# A helical minibinder against pyrrolidone-carboxylate peptidase

The starting design is a 68-residue minibinder that lays two helices across strands and loops of pyrrolidone-carboxylate peptidase from Bacillota. All structures and binding outcomes described here are computed predictions, not measurements.

Target sequence: MKILVTGFDPFGGETINPAWEAVKQLPETLNGATIKKIQIPTVFHDSADVVFKEIDTFSPDVVLCIGQAGGRVGVTPERVAINVDDARIPDNKGKQPIDVCIQPDGEPAYFSTLPIKAMVNNMKKEGVPSSVSNSAGTFVCNHIMYQVLYYLSKHYPESQGGFIHVPFIPTQVVDKPTEPSMSLDDIVKGLTSSLKTIVDYHGKNDDKLVGGQTH

Starting binder: QNNFTDEDIEAYAEEIASQLMAPIRRRRRRRRGRNGDDDDDDDDDEEREMYQRLLRRTRRTVRRYANR

Co-folded model of the target and the binder:
Amino acid sequence: MKILVTGFDPFGGETINPAWEAVKQLPETLNGATIKKIQIPTVFHDSADVVFKEIDTFSPDVVLCIGQAGGRVGVTPERVAINVDDARIPDNKGKQPIDVCIQPDGEPAYFSTLPIKAMVNNMKKEGVPSSVSNSAGTFVCNHIMYQVLYYLSKHYPESQGGFIHVPFIPTQVVDKPTEPSMSLDDIVKGLTSSLKTIVDYHGKNDDKLVGGQTH
Amino acid sequence: QNNFTDEDIEAYAEEIASQLMAPIRRRRRRRRGRNGDDDDDDDDDEEREMYQRLLRRTRRTVRRYANR
């Protein structure tokens, strides 16, 4: 079993990206799975081009993309990606698509094919706050989740894909007293737990837990 | 959760379709405002048809997910 895991390069004037810092600490093998880790650009479409090339050459059974979302209190597997780029700020190459369709021939949305409820349940059992997120936003994180699921649906329908958002780490919020954070060690613990769950549930149905939102 | 009721499927499909339509509606309003044209009623019917097509396609997608 082969798993491709991605993290983004630094963005917004930061010198590191904690999602990538966490991905770097993941093991190269886990429960009989080979884990390949790549850093991708925080750039609309360029990020997808890098991942598509890697999917074609590595032929992963699972593609898991990791990004950071400020303001979140836990590690959040994403349920869905939607077919729109709507960027409030420019990416690392100055692109700022507004109301732009990601793939004209793609579905309005693609859903994670990962066992996201089981991942949340197991992270919580290991002491890592987690919940299912129902919106990945409309920036590069939603873009890459959509693009990966689109590409797998067309070319590798037996392969699974999804996305996890991680919170800020404490050093990012020392001057932001109302922002939540999680230690890098706990983020790594949550991602490792998620990978174990992905391996254990490969070819199985997800858990049937309440994961919806009312508001 | 793959055990969605028909009501759950409809509600989720409406939320997704609404998010996909909001940017399109904003862009169309800017275009109409720039032109100063009086035919806004025809544009509203077109938007409604676009939304309904998008909603039907989105509902199908959510139903496939719910049946997994």

On the binder's first helix, Y12 rests on target R79 and F111, I16 on A109, Q19 on I82, and L20 on I82, N83, V84 and P108. Farther along, P23 meets target D99 and R27 hydrogen-bonds to the backbone of I98. On the second helix, L54 and R57 cover target P108, R57 pairs with E107, and T61, V62 and Y65 gather around F111.

Each step mutates the baseline, the best binder so far. Residues numbered above 68 always belong to the target.

## The surface around target I82, P108 and F111

Step 1 makes two mutations, Y to L at position 12 and Q to R at position 19. Y12 touches target R79 and F111, and Q19 touches I82. The pair is computed to be favorable and enters the baseline. L12 keeps only F111, while R19 stays on I82. A compact hydrophobic side chain may fit better beside F111, but either mutation could be responsible.

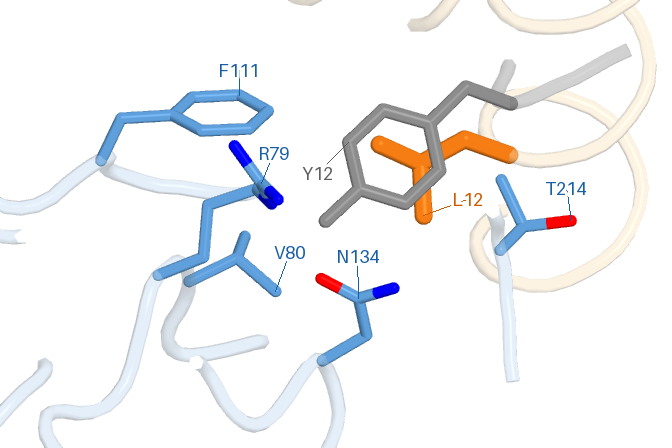
Y to L at position 12 near target R79 and F111, with the old side chain gray, the new one orange and target residues blue. Throughout, dashed lines are the polar contacts of just the one model drawn; the text follows the consensus of the predictions, so the two can differ.

Step 2 combines L to V at position 20 with R to P at position 57. L20 lies against target N83, V84 and P108, while R57 touches P108 and forms a salt bridge with E107. The result is a large predicted loss, and the baseline stands. No reliable bound arrangement emerges. Valine has less reach and proline disrupts helices, so both could contribute.

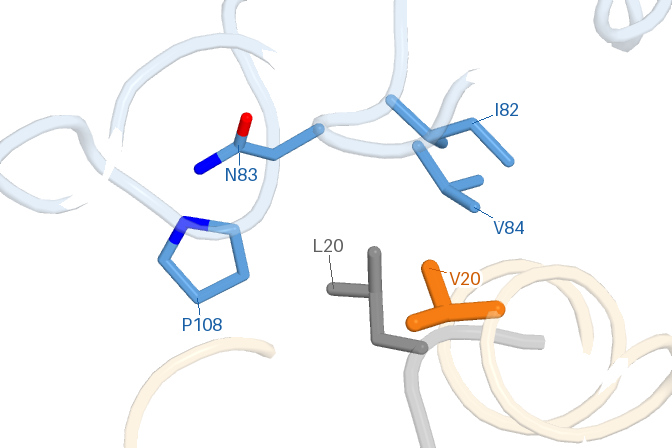
L to V at position 20, with target I82, N83, V84 and P108.

Step 3 changes R to N at position 57, replacing the same partner of target E107 and P108. Predicted binding is essentially unchanged, and R57 stays. N57 only grazes P108, and binder L54 and I16 lose their contacts with P108 and I82, respectively. The salt bridge appears dispensable, so its removal alone is unlikely to explain step 2.

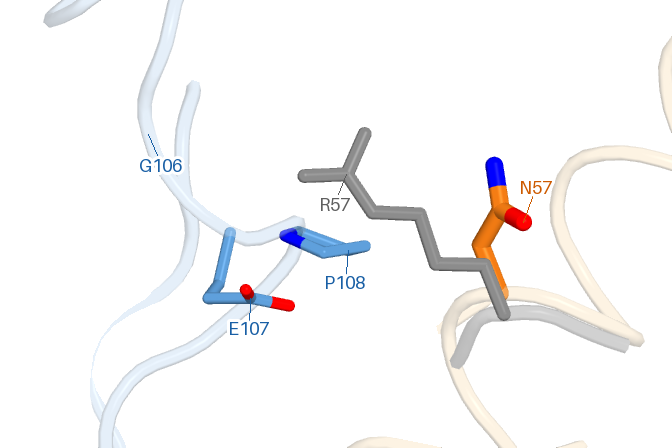
R to N at position 57, beside target G106, E107 and P108.

Step 4 pairs I to L at position 16 with Y to T at position 65. I16 sits on target I82 and A109, while Y65 lies against R79 and F111 and hydrogen-bonds to R79. The variant is predicted to bind much more weakly and is discarded. It cannot be placed on the target with confidence. Altered branching at 16, a shorter side chain at 65, or both may spoil the fit.

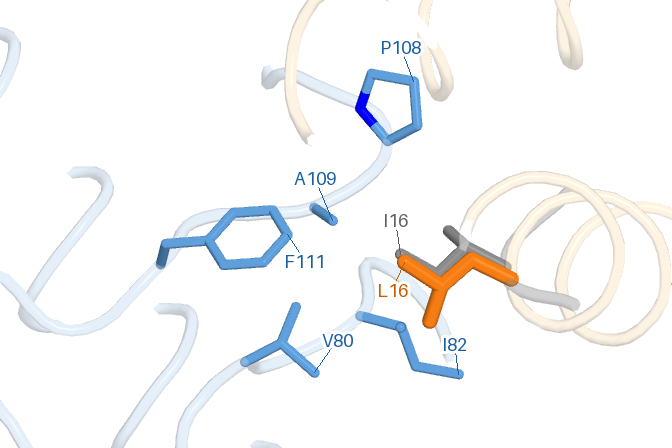
I to L at position 16, among target V80, I82, A109 and F111.

Step 5 introduces F to M at position 4 and R to F at position 19. F4 contacts target R79, and R19 contacts I82. Together the mutations are computed to be unfavorable, so neither is kept. M4 finds no lasting partner, while F19 touches I82 and T138. Added hydrophobic contact here apparently does not offset what the pair gives up.

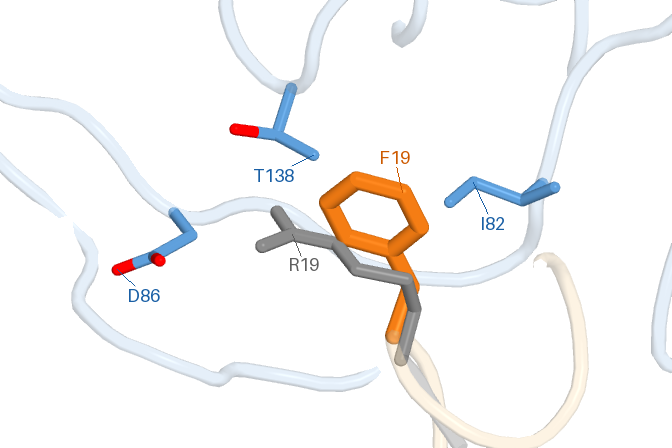
R to F at position 19, near target I82, D86 and T138.

## The loops bearing target R79, D99 and E107

Step 6 changes R to K at position 26 and Y to N at position 65. R26 forms a salt bridge with target D99, and Y65 engages R79 and F111. The computed effect is neutral, leaving the baseline as it is. K26 hydrogen-bonds to the backbone of target I98, and N65 retains only F111. Tyrosine therefore seems not to be essential, at least alongside K26.

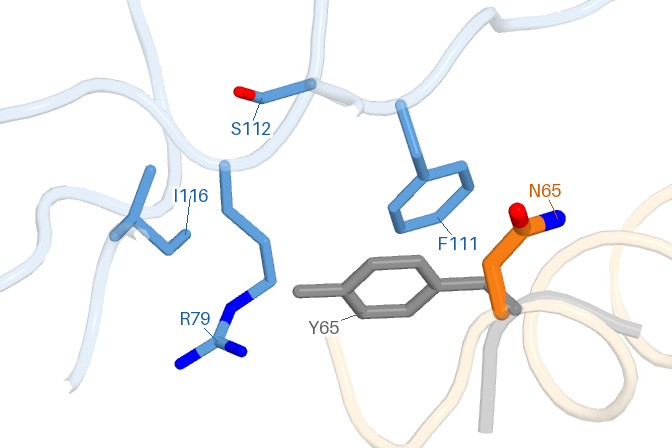
Y to N at position 65, with target R79 and F111.

Step 7 mutates T to R at position 61, where threonine rests on target F111. Predicted binding holds level, and T61 remains. R61 lies against target E107 and Y110, while binder I16 loses I82 and A109. The gained and lost contacts may roughly cancel.

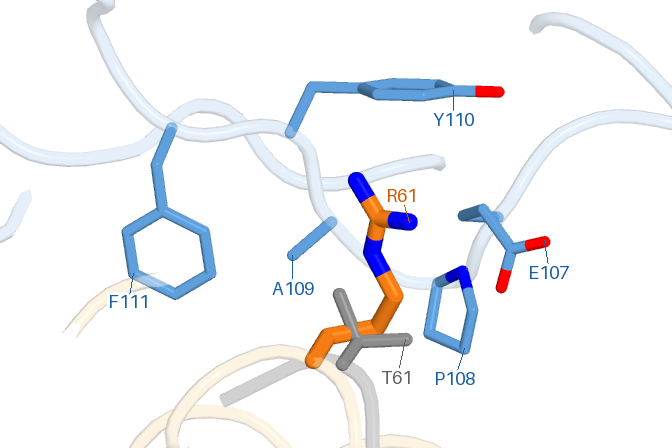
T to R at position 61, beside target E107, Y110 and F111.

Step 8 joins A to K at position 22 with R to K at position 64. A22 only brushes target D99, as R64 does E107. There is no clear predicted change, and neither mutation is adopted. Neither lysine makes a steady contact, suggesting that these positions are too peripheral to exploit the nearby negative charges.

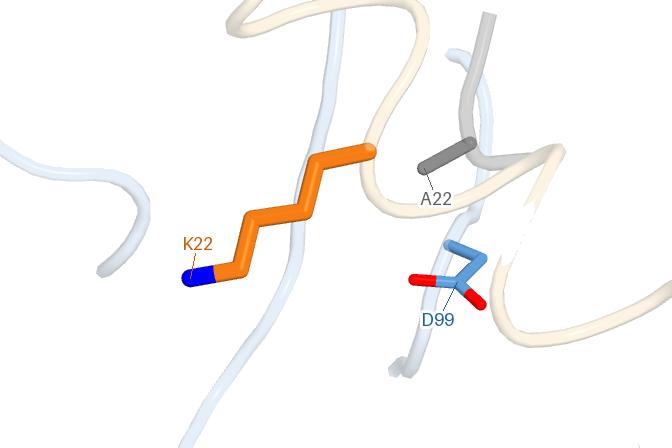
A to K at position 22, near target D99.

Step 9 makes L to Q at position 20 and R to V at position 26. L20 covers target N83, V84 and P108, and R26 pairs with D99. The combination is predicted to diminish binding and is dropped. Its placement on the target is uncertain. Plausible costs are a polar amide on a largely hydrophobic patch and the loss of a charge pair.

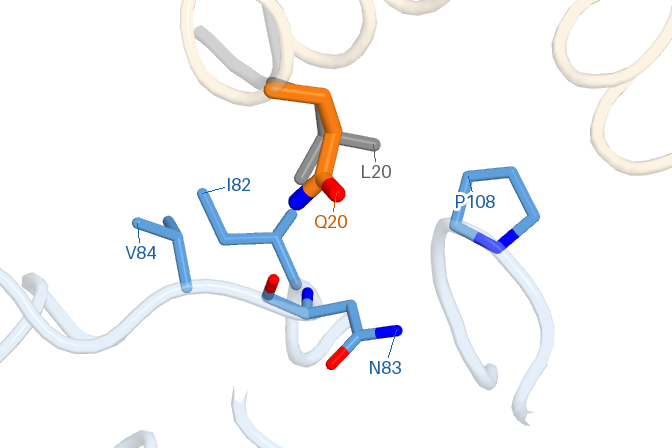
L to Q at position 20, with target I82, N83, V84 and P108.

## The binder's N-terminal loop

Step 10 changes Q to S at position 1 and F to M at position 4, which touch target K208 and R79, respectively. The pair is computed to be neutral and is not retained. Neither new residue holds a contact, though the backbone of binder N2 gains a hydrogen bond to target K117. Tolerance of M4 here points to F19 as the likelier liability in step 5.

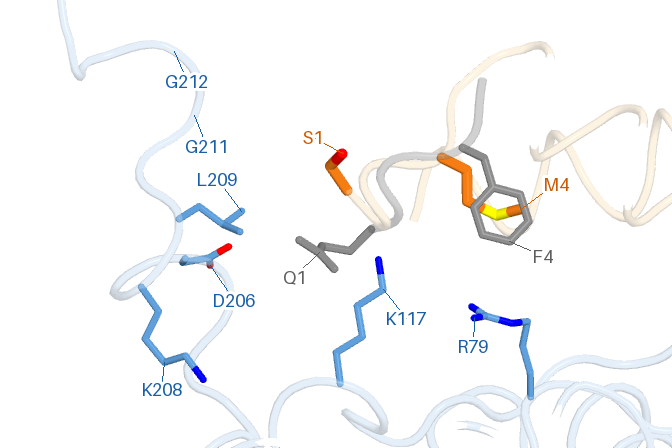
Q to S at position 1 and F to M at position 4, with target R79, K117 and K208.

Step 11 mutates Q to E at position 1, again replacing the neighbor of target K208. Predicted binding is about the same, so the baseline stands. E1 makes only glancing contact with target K117. A terminal residue is probably too mobile to gain much from opposite charges nearby.

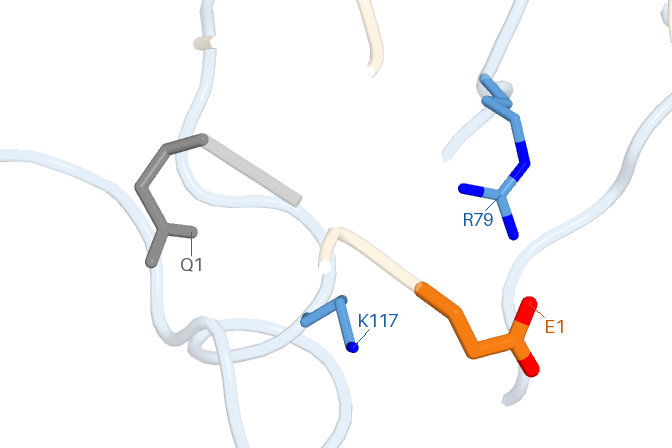
Q to E at position 1 near target R79 and K117, with the old binder overlaid on the new pose.

## The helix faces over target V84, P108 and F111

Step 12 combines Q to S at position 1 with P to Y at position 23. Q1 touches target K208, and P23 touches V84 and D99. This variant is predicted to bind more tightly and becomes the baseline. S1 has no stable partner, while Y23 spans target V84, D86, D99 and T138. Binder R30 gains a salt bridge with D99, although I16 and R19 leave I82 and L20 leaves N83. Position 23 is the likelier cause, through either broader packing or removal of a proline from the helix.

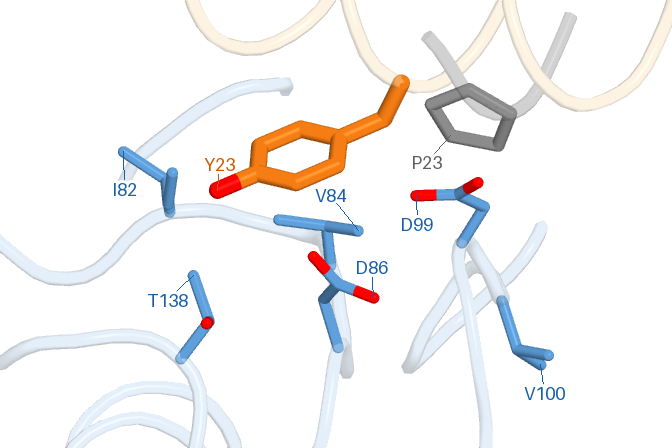
P to Y at position 23, among target V84, D86, D99 and T138.

Step 13 introduces T to V at position 58 and V to A at position 62. T58 scarcely reaches target P108, and V62 rests on F111. The outcome is a predicted gain, and both mutations carry forward. V58 now sits against P108, and A62 keeps F111. Binder I16 trades target A109 for V80, and R57 loses its packing against E107. Replacing a hydroxyl with a methyl plausibly suits the nonpolar ring of P108, though alanine may also help the helix settle.

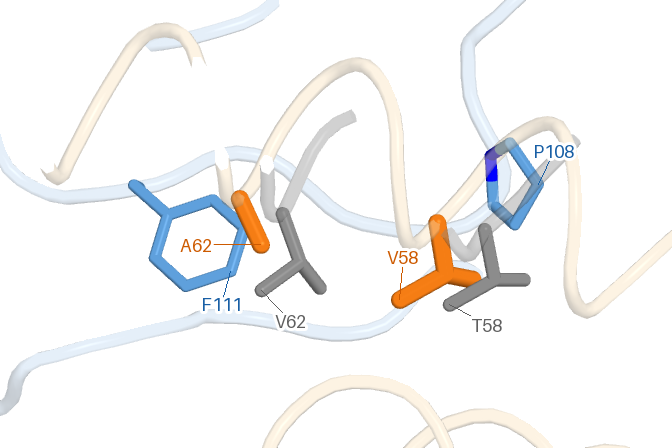
T to V at position 58 and V to A at position 62, with target P108 and F111.

Step 14 changes R to M at position 57 and Y to R at position 65. R57 engages target E107, P108 and the backbone of G106, while Y65 engages R79 and F111. The pair is computed to be strongly unfavorable and is set aside. No dependable pose results. Since each position has tolerated asparagine, the cause may be repulsion between R65 and target R79, or the disturbance of both sites at once.

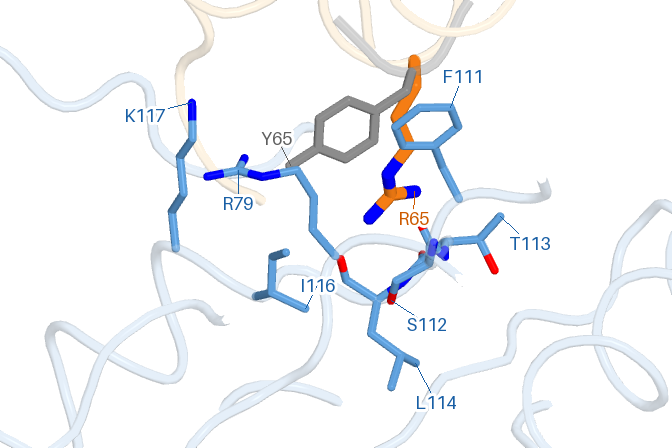
Y to R at position 65 near target R79, F111 and K117, with the variant overlaid on the earlier design's pose.

## The first helix and the loop before it

Step 15 mutates N to Q at position 3, where asparagine skims target L209 and V210. Predicted binding is little changed, and N3 stays. Q3 brushes target K117 instead, apparently exchanging one marginal contact for another.

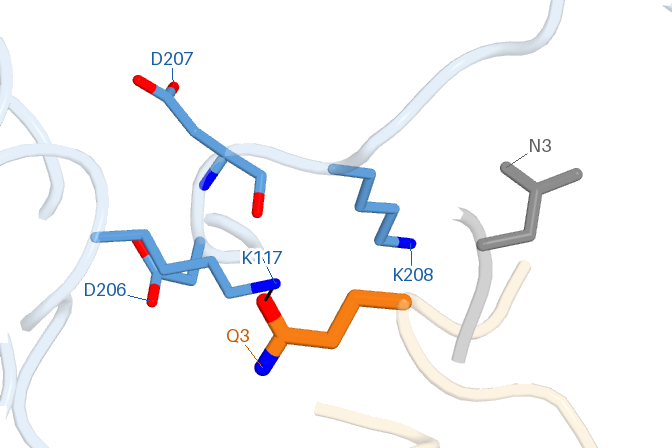
N to Q at position 3 near target K117, D206 and K208, with the old binder overlaid on the new pose.

Step 16 pairs I to K at position 16 with Y to F at position 23. I16 contacts target V80 and F111, and Y23 contacts V84, D86, D99 and T138. A predicted loss follows, and the baseline is kept. F23 preserves the tyrosine's partners, whereas K16 moves to target I82 and hydrogen-bonds to the backbone of N134. Binder Y65 gains target S112 but loses its hydrogen bond to R79. A charge in the hydrophobic site at 16 is the more probable cause.

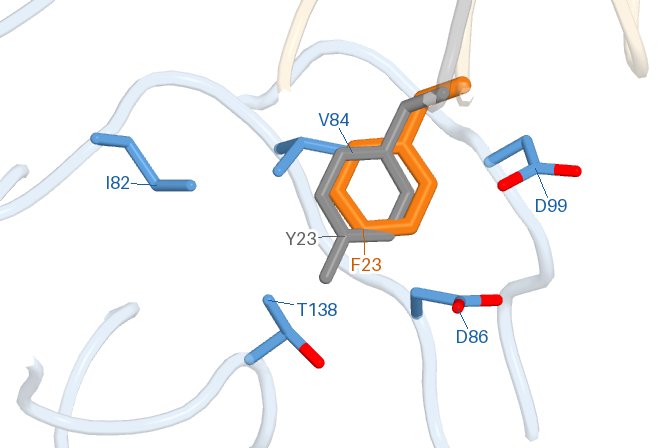
Y to F at position 23, with target V84, D86, D99 and T138.

Step 17 changes Y to A at position 23, replacing the ring that lies over target V84, D86, D99 and T138. The mutation is predicted to boost binding and joins the baseline. A23 touches only D99, and binder R19 and R57 lose hydrogen bonds to target S135 and G106, but I16 regains I82 and A109. Small, helix-favoring alanine may let the helix seat better. This suggests that step 12 owes more to removing proline than to adding a ring.

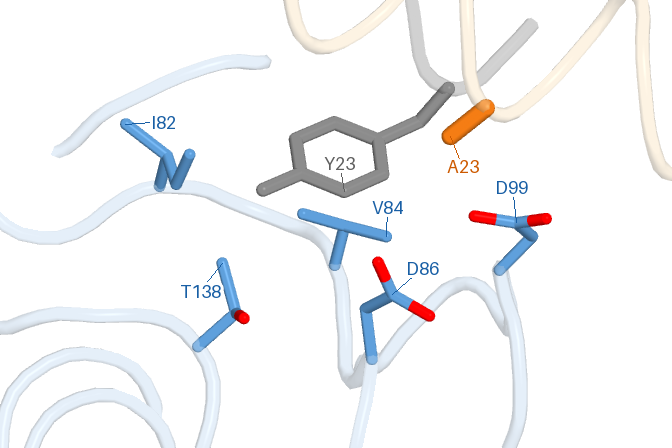
Y to A at position 23, with target I82, V84, D86 and D99.

Step 18 makes R to L at position 19 and R to E at position 26. R19 lightly touches target I82 and T138, while R26 forms salt bridges with D86 and D99. The variant is predicted to bind more weakly and is not kept. L19 rests on I82, and E26 touches D99 with neither salt bridge. Binder R57 regains its bond to the G106 backbone, and T61 loses E107. Repulsion between E26 and the two aspartates is a likely cost, though L19 may contribute.

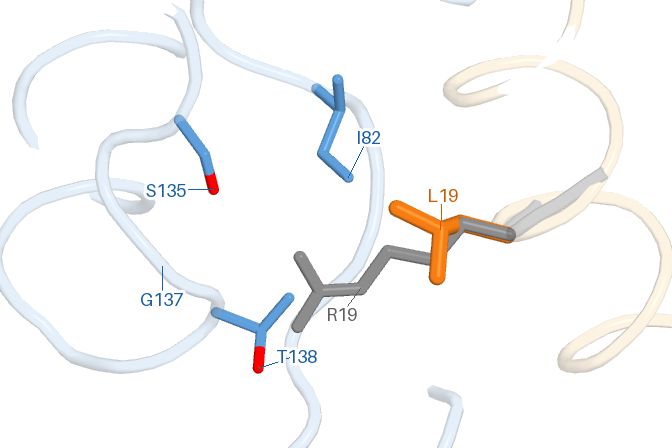
R to L at position 19, near target I82, S135 and T138.

## The whole interface

The best design is the baseline from step 17, which is predicted to bind far more tightly than the start. It carries Q to S at position 1, Y to L at 12, Q to R at 19, P to A at 23, T to V at 58 and V to A at 62.

Final binder: SNNFTDEDIEALAEEIASRLMAAIRRRRRRRRGRNGDDDDDDDDDEEREMYQRLLRRVRRTARRYANR

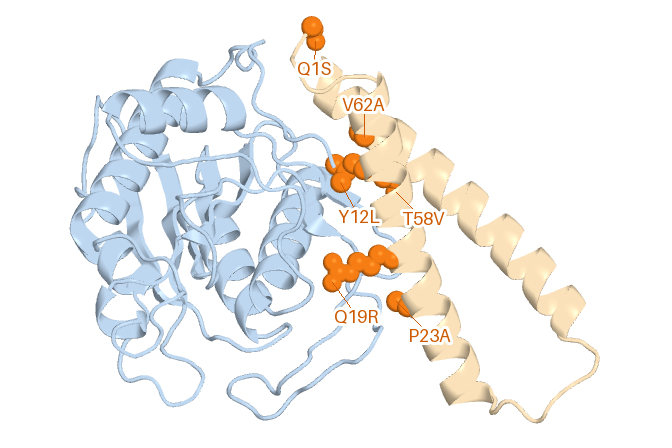
The final complex, with the target pale blue, the binder pale orange and side chains that differ from the start as orange spheres.

The predictions favor a hydrophobic center built from modest side chains. On the first helix, L12 meets target F111, I16 covers V80, I82 and A109, and L20 spans I82, N83, V84 and P108. On the second, L54 and V58 cover target P108, while T61, A62 and Y65 surround F111. At position 23, alanine is favored over tyrosine despite touching less of the target.

Around this center, the predictions favor positive charge facing target D86 and D99, supplied by binder R26 and R30. R57 and R60 pair with target E107, although position 57 also accepts asparagine. The N-terminal loop and positions 22 and 64 appear tolerant.

The features to avoid are inferred from paired mutations and are less certain. They are proline within the helices, polar or charged residues at 16 and 20, a shorter side chain at 20, hydrophobic replacements for R19, loss of positive charge at 26, and arginine at 65 beside target R79.